# Nanobody substitutions at the surface of a cupin barrel

A tryptophan on one strand of the target stood out in the modelled site, where side chains from both CDR1 and CDR2 of a nanobody gathered around its ring. The target was a Cupin 2 conserved barrel domain protein from Pseudomonadota. All structures were predicted, and each outcome came from comparing modelled interfaces rather than from measurement.

Target sequence: MPSLQNLFRPLPDASAGECFDDLLSLPGCRVERIVSQGQASPPGFWYDQDWDEWVLLLAGSALLRLESEPQPVALTVGDHLLIRAGERHRVEATDPGGPTVWLAVHVPGATAGG

Starting nanobody: QVQLAESGGGLVQPGGSLRLSCSASGGITSKYIMGWYRQAPGKQRELVASISREGFGGTNYADSVKGRFTISRDNVEKRVYLEMNNLKPEDTAVYYCNARGFVSAYWGQGTQVTVSS

Here is the predicted structure of the unmutated complex.
């Protein structure tokens, strides 16, 4: 039987830390909802990973910085982008007035390295 | 807030072994990218090893420790380990556990590893 779920009802309380919920877990593909509430990357910290990550902003806002780009990217609802494996990035800010809700799709990166 | 606790550091002779352990409050180690960094006196903190979130990717190692160190995750104990074998004087450093969420990152306070005769 199909199971109907809603990404916004309910939203978890992420005030004490980011919340991750698996939506789909298949070999070579994971989809999750991520809820941030006031978290941002520490100064000078760069996030990287060995998988490709397609992200979609569903609620709130964020300021994303890619090390390869001179300007940060302001994300609003509906914006999406692909972050390639090994591409250094950080989130300088998330929505100050409420939750920032992300949909993330993770797949193995073509350039996974050691 | 997430808090990390390292243990297992100490004094060991060259060629010896140590096992470092890291736990996070709330048992979140399976949802975060976990890593070990080290900082020797007068040097910058450097990545030693990292392990992807459960079910994603694999492990990464600094070239200087490949074949000697192994990072692993224990989902029952909610811990991440660094097995360090064939230790050398240049491995002497404070070792820090690191946890990376989607936008956030956390550090432990560190555990000292000293390799000397």
């Amino acid at each position: 039987m199909p199971s109907l779920q809603n990404l916004f009802r309910p939203l978890p309380d992420a005030s004490a830390g980011e919340c991750f919920d698996d939506l789909l877990s298949l070999p070579g593909c994971r989809v999750e909802r991520i809820v941030s509430q006031g978290q941002a990357s520490p100064p000078g910290f760069w996030y990287d990973q060995d998988w490709d990550e397609w992200v979609l902003l569903l609620a709130g806002s964020a300021l994303l910085r890619l090390e390869s780009e001179p300007q940060p990217v302001a994300l609003t609802v509906g914006d999406h982008l692909l972050i390639r494996a090994g591409e250094r990035h950080r989130v300088e800010a998330t929505d100050p007035g409420g939750p920032t809700v992300w949909l993330a799709v993770h797949v193995p990166g073509a350039t996974a390295g050691g | 807030q997430v808090q990390l606790a390292e243990s297992g550091g100490g004094l060991v002779q060259p060629g010896g072994s140590l096992r470092l352990s890291c736990s996070a409050s709330g048992g979140i180690t399976s949802k975060y990218i976990m890593g070990w960094y080290r900082q020797a006196p007068g040097k910058q903190r450097e990545l030693v090893a990292s392990i992807s979130r459960e079910g994603f990717g694999g492990t990464n190692y600094a070239d200087s420790v490949k074949g000697r160190f192994t990072i692993s995750r224990d989902n029952v104990e909610k811990r991440v380990y660094l097995e360090m074998n064939n230790l050398k004087p240049e491995d002497t450093a404070v070792y820090y556990c690191n946890a990376r969420g989607f936008v956030s990152a956390y550090w432990g306070q560190g555990t000292q590893v000293t390799v000397s005769s």

Residues were numbered sequentially along each chain, without an antibody numbering scheme. In the starting complex, binder I33, R53 and F56 surrounded that tryptophan, target W51. In CDR3, F102 lay against target F20, I34, V55 and W102, while the loop's backbone hydrogen-bonded to target E18, S41 and Y47. Each mutant was built on and compared with the baseline, the best design up to that point.

## Salt bridges from the CDRs

The mutant K31N+R100W ranked worse than the starting design. K31 in CDR1 had rested on target F20 and paired with D22, while R100 in CDR3 had lain against target F45 and Y47 and paired with D48. The model could not place the mutant reliably. Losing positive charges opposite these aspartates was a plausible cause, although the two substitutions could not be separated.

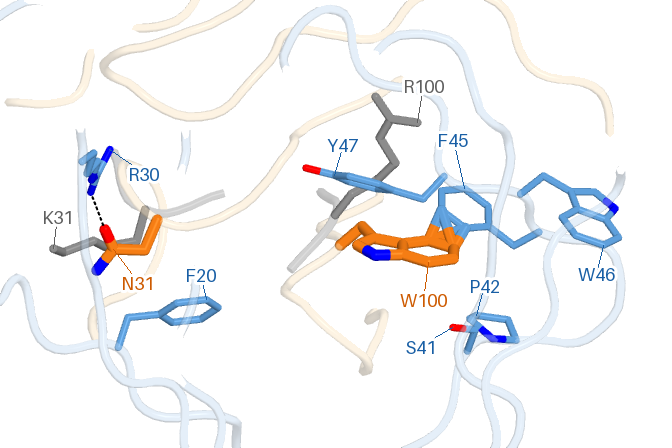
K31N+R100W near target F20, R30, F45 and Y47, with old side chains in gray, new ones in orange and target residues in blue. Each close-up shows one of several predicted models, with close polar atoms joined by dashes; the text follows the consensus of the predictions, so the two can differ.

With R53F+R100I, computed binding went down. R53 in CDR2 had contacted target F20 and W51 and formed a salt bridge with E32. Arginine can both lie against aromatic rings and pair with a carboxylate, whereas these hydrophobic replacements could offer only packing. That may have been the cost, but the mutant's position was too uncertain to show it.

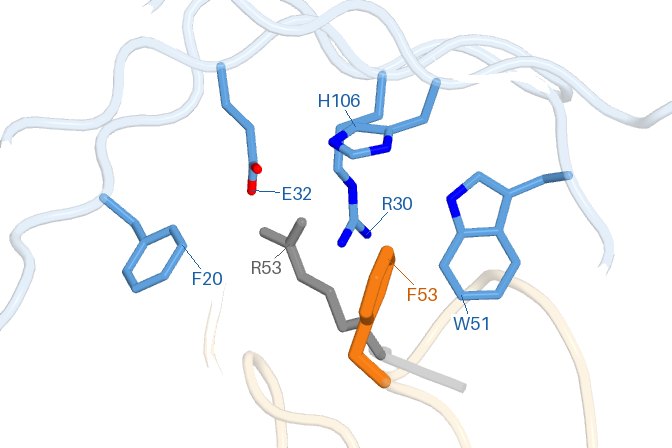
R53F among target F20, R30, E32 and W51.

R100S+G101V scored below the baseline, and again no dependable arrangement emerged. Serine lacked the charge and reach of R100, and valine added bulk where the backbone of binder G101 had hydrogen-bonded to target Y47. All three mutants so far had lost R100, which suggested a role for it without isolating one.

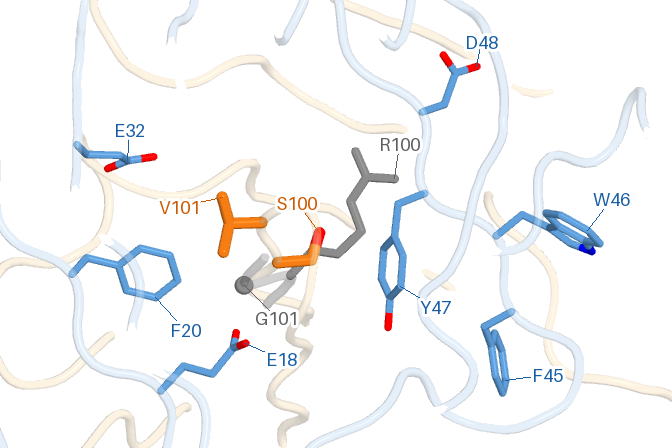
R100S+G101V beside target F45, Y47 and D48.

## The CDR3 tip and the surroundings of target W51

By the model, V103K was less likely to bind. Binder V103 had fitted against target E18, Q39 and V91, with its backbone bonded to target E18 and S41. The lysine mutant gave no trustworthy complex, perhaps because a long, charged side chain was hard to accommodate in this partly nonpolar space.

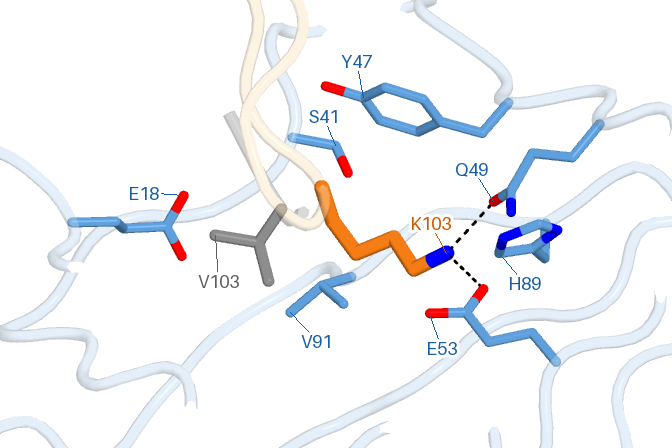
V103K with target E18, S41, Y47 and V91.

F56Q+G58H, both in CDR2, ranked about level with the baseline and was not kept. F56 had touched target R30, W51 and H106; glutamine stayed against W51 and hydrogen-bonded to H106. At binder position 58, a backbone hydrogen bond to target D50 gave way to histidine packing against target W51 and A112. The new contacts may have roughly offset those lost.

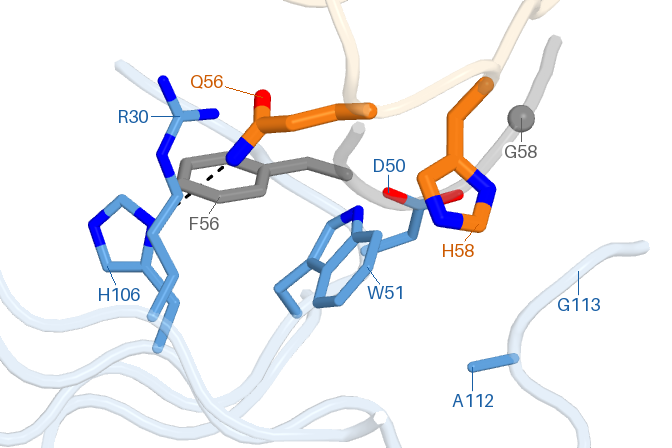
F56Q+G58H near target D50, W51, H106 and A112.

Computed binding went up with I33T+V103A, which became the baseline. In CDR1, I33 had packed against target Y47 and W51, whereas threonine only grazed W51. A103 gave up valine's packing against target E18 but kept the backbone hydrogen bonds and added one to target Y47. Binder F102 also reached target V91. A smaller residue may have let CDR3 settle more closely, although the gain belonged to the pair.

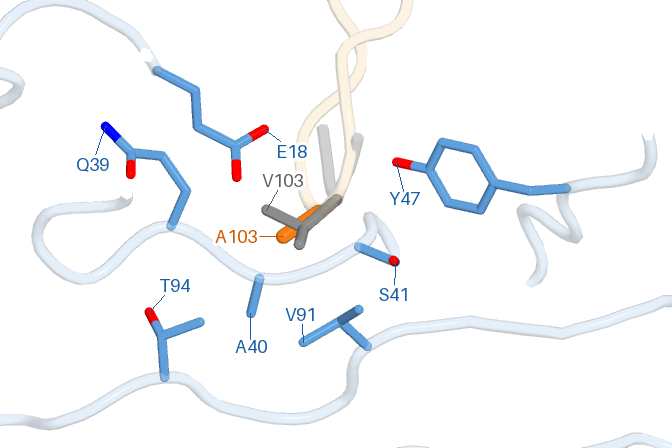
V103A among target E18, Q39, S41, Y47 and V91.

S52R+N98V left computed binding essentially unchanged. In CDR2, position 52 exchanged contact with target W51 for a salt bridge to D50. In CDR3, valine sat against target F45, which asparagine had only brushed. These apparently useful contacts brought no net benefit, and the baseline stayed.

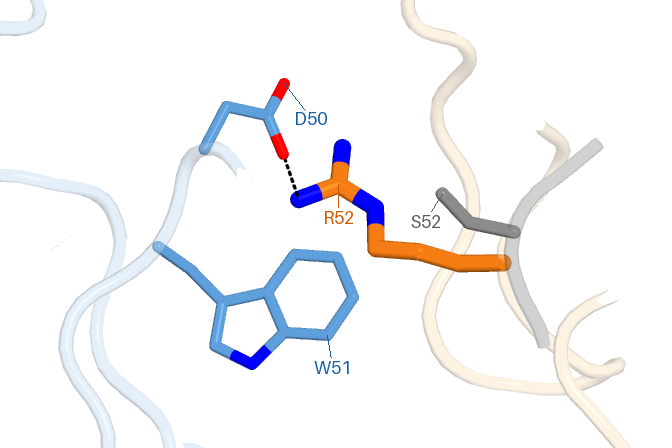
S52R beside target D50 and W51.

The single mutant A103I was expected to be a weaker binder. Isoleucine extended the packing to target E18, A40 and W102, but the backbone-to-backbone hydrogen bond with target S41 disappeared, as did the contact between binder F102 and target V91. The branched side chain probably gained its extra neighbors by nudging the loop out of place.

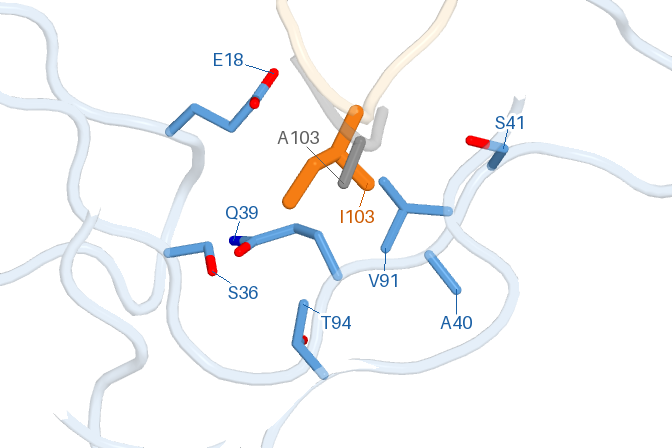
A103I with target E18, Q39, A40, S41 and V91.

## Residues flanking the central contacts

Y32F+E54D scored above the baseline and was carried forward. In CDR1, phenylalanine kept the ring contact with target F20 while giving up tyrosine's hydrogen bond to the backbone of target E18. In CDR2, D54 made only glancing contact with target R30, as E54 had in the preceding baseline. Binder K31 recovered its starting salt bridge to target D22, though it also approached the like-charged R30. Binder F102 lost contact with target V91, and A103 with target Q39. These mixed changes did not clearly explain the improvement.

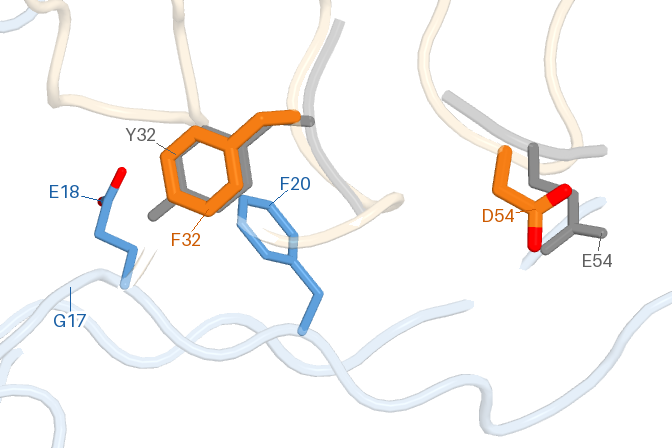
Y32F+E54D shown with target G17, E18 and F20.

Computed binding fell sharply with T59I+S104L. Position 59 in CDR2 had no consistent target contact before or after. In CDR3, leucine kept the backbone hydrogen bond to target E18 and packed against E18 and Q39, but could not replace the bond from serine's hydroxyl to E18. Binder R53 also lost contact with target F20, N98 with target F45, and R100 with the backbone of target D48. S104L was the likelier cause, although it was not tested alone.

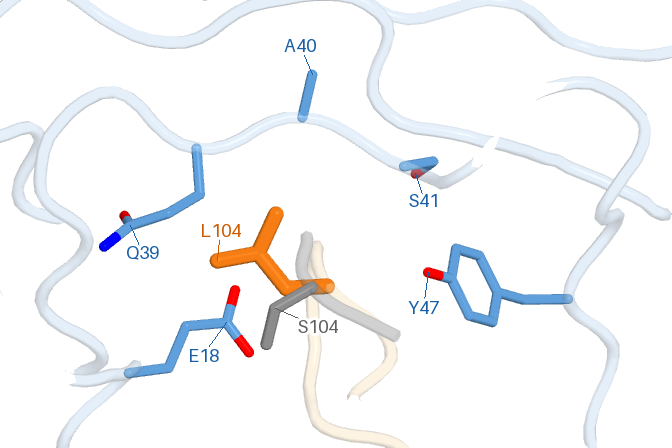
S104L near target E18, Q39 and S41.

S52N ranked better and joined the baseline. Serine in this CDR2 position had by then only skimmed target W51, and asparagine packed against it. The slightly larger amide may have filled a gap beside the indole ring, a contact that arginine had not made in the earlier double mutant.

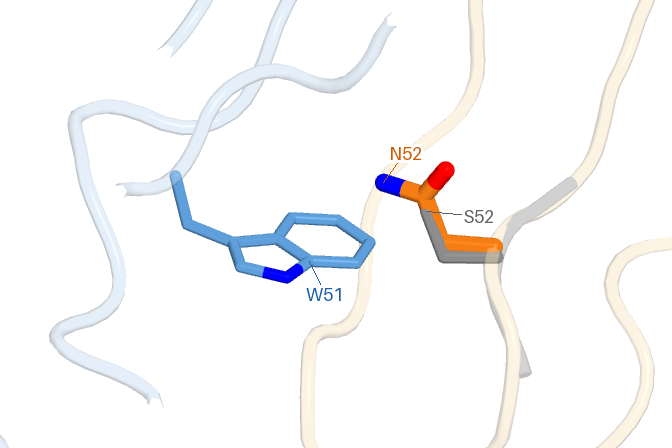
S52N next to target W51.

## Packing by CDR2 and CDR3 against the barrel

F56I scored about the same as the baseline and was set aside. Isoleucine retained contact with target W51 and H106 but not R30. Elsewhere, binder N52 gained a hydrogen bond to target D50, and the backbone of F102 gained one to target Y47. An aromatic ring appeared dispensable at position 56.

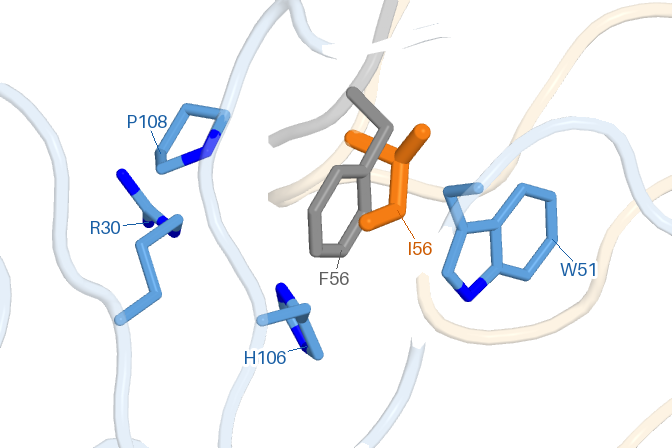
F56I among target R30, W51 and H106.

The model made F102D far less likely to bind. In the baseline, this CDR3 phenylalanine nestled among target F20, I34, E53, V55 and W102. No reliable placement was found for the mutant. Aspartate would have removed the ring from a largely hydrophobic pocket and brought a negative charge near target E53, and either effect could have been costly.

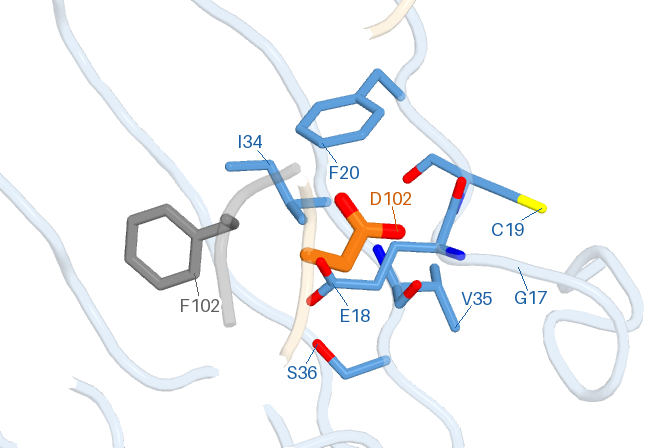
F102D, laid onto the earlier design's pose, with target E18, F20 and I34.

F102R+A103I ranked far worse than the baseline. Arginine kept contact with target F20 and I34 and formed a salt bridge with E53, but no longer reached V55 or W102. I103 lost the hydrogen bond to target Y47 and the backbone pairing with target S41. Binder G55, N98 and S104 lost contacts too. Because A103I had been unfavorable alone, arginine's share of the decline was uncertain, but its salt bridge did not rescue the pair.

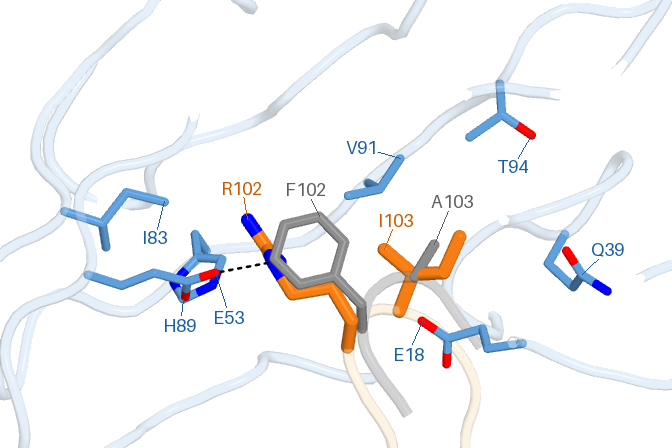
F102R+A103I with target E18, Q39, E53 and V91.

A weaker binder was predicted for G58Q+A105E. Glutamine in CDR2 just reached target D50, where glycine had no persistent contact in this baseline. In CDR3, A105 had rested against target P42 and F45, and glutamate kept only F45. Binder N98 left target F45, and A103 lost its backbone bond to target Y47. A carboxylate plausibly suited this nonpolar patch poorly, although G58Q could also have contributed.

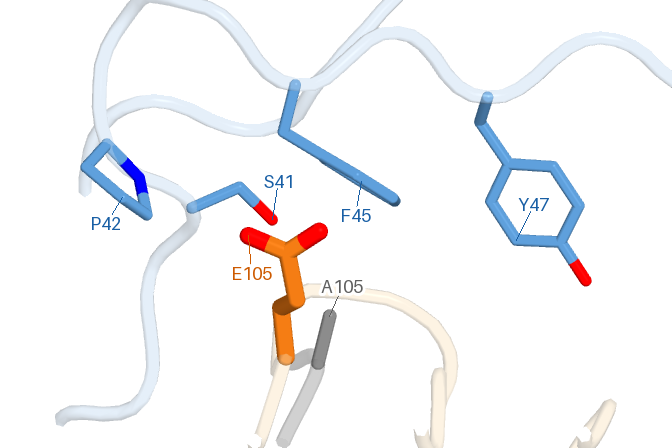
A105E beside target P42, F45 and Y47.

A103F scored far below the baseline. The backbone hydrogen bonds at this position survived, and the ring contacted target E18, S36, Q39 and V91. However, binder S104 stopped packing against target E18 and Q39, and R53 against target F20. New polar contacts, from binder K31 to target E32 and from binder N52 and N60 to target D50, did not compensate. As with isoleucine, added bulk seemed to disturb the surrounding fit.

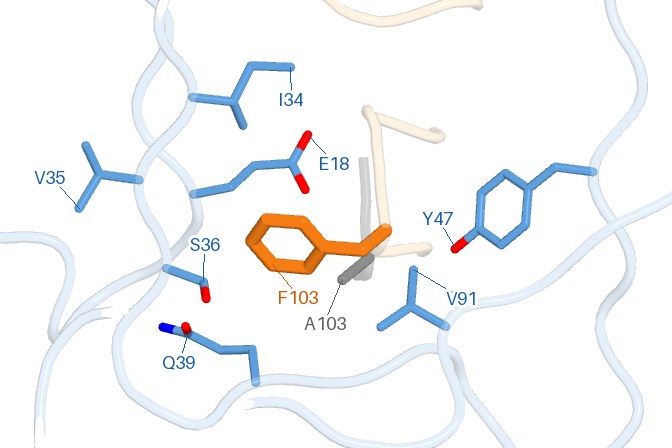
A103F among target E18, S36, Q39 and V91.

F56Y made no appreciable difference to the ranking and was not retained. Tyrosine preserved the contacts with target R30, W51 and H106 and added a hydrogen bond to H106, while binder N52 bonded to target D50. Possibly offsetting these gains, binder R53 left target F20, and the backbones of A103 and S104 lost their bonds to target Y47.

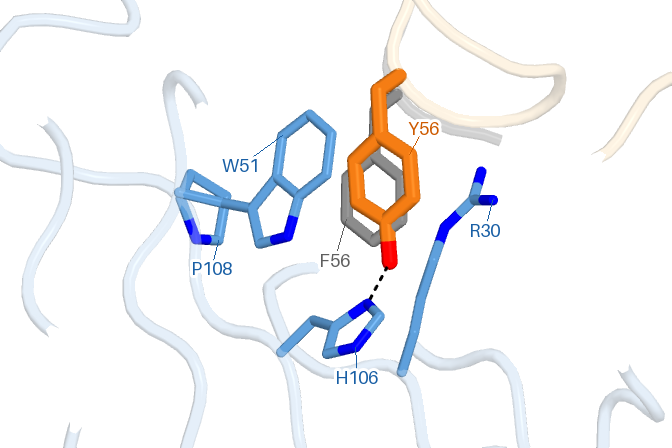
F56Y near target R30, W51 and H106.

## The interface as a whole

The best design carried Y32F+I33T+S52N+E54D+V103A. It ranked far better than the starting nanobody, and its interface was predicted with moderate confidence.

Final nanobody: QVQLAESGGGLVQPGGSLRLSCSASGGITSKFTMGWYRQAPGKQRELVASINRDGFGGTNYADSVKGRFTISRDNVEKRVYLEMNNLKPEDTAVYYCNARGFASAYWGQGTQVTVSS

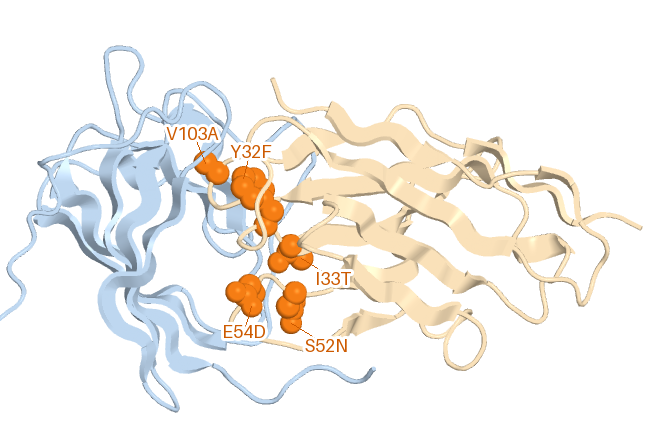
The whole final complex, with the target in pale blue, the binder in pale orange and side chains that differ from the start as orange spheres.

The predictions chiefly favored a closely fitted CDR3. Binder position 102 was best served by phenylalanine in the pocket formed by target F20, I34, V55 and W102. Position 103 favored a small alanine, with its backbone bonded to target E18, S41 and Y47. Evidence from paired substitutions also supported serine at 104 beside target E18, alanine at 105 against target P42 and F45, and arginine at 100 across target F45 and Y47.

Outside CDR3, the model favored asparagine at 52 against target W51 and, less certainly, positive charges at 31 and 53 facing target D22 and E32. Binder F32, T33 and D54 were supported only as members of pairs, while position 56 tolerated aromatic, aliphatic and, in a double mutant, amide side chains. The predictions argued against charge at 102, long or bulky residues at 103, and side-chain contacts gained at the expense of the fit around them.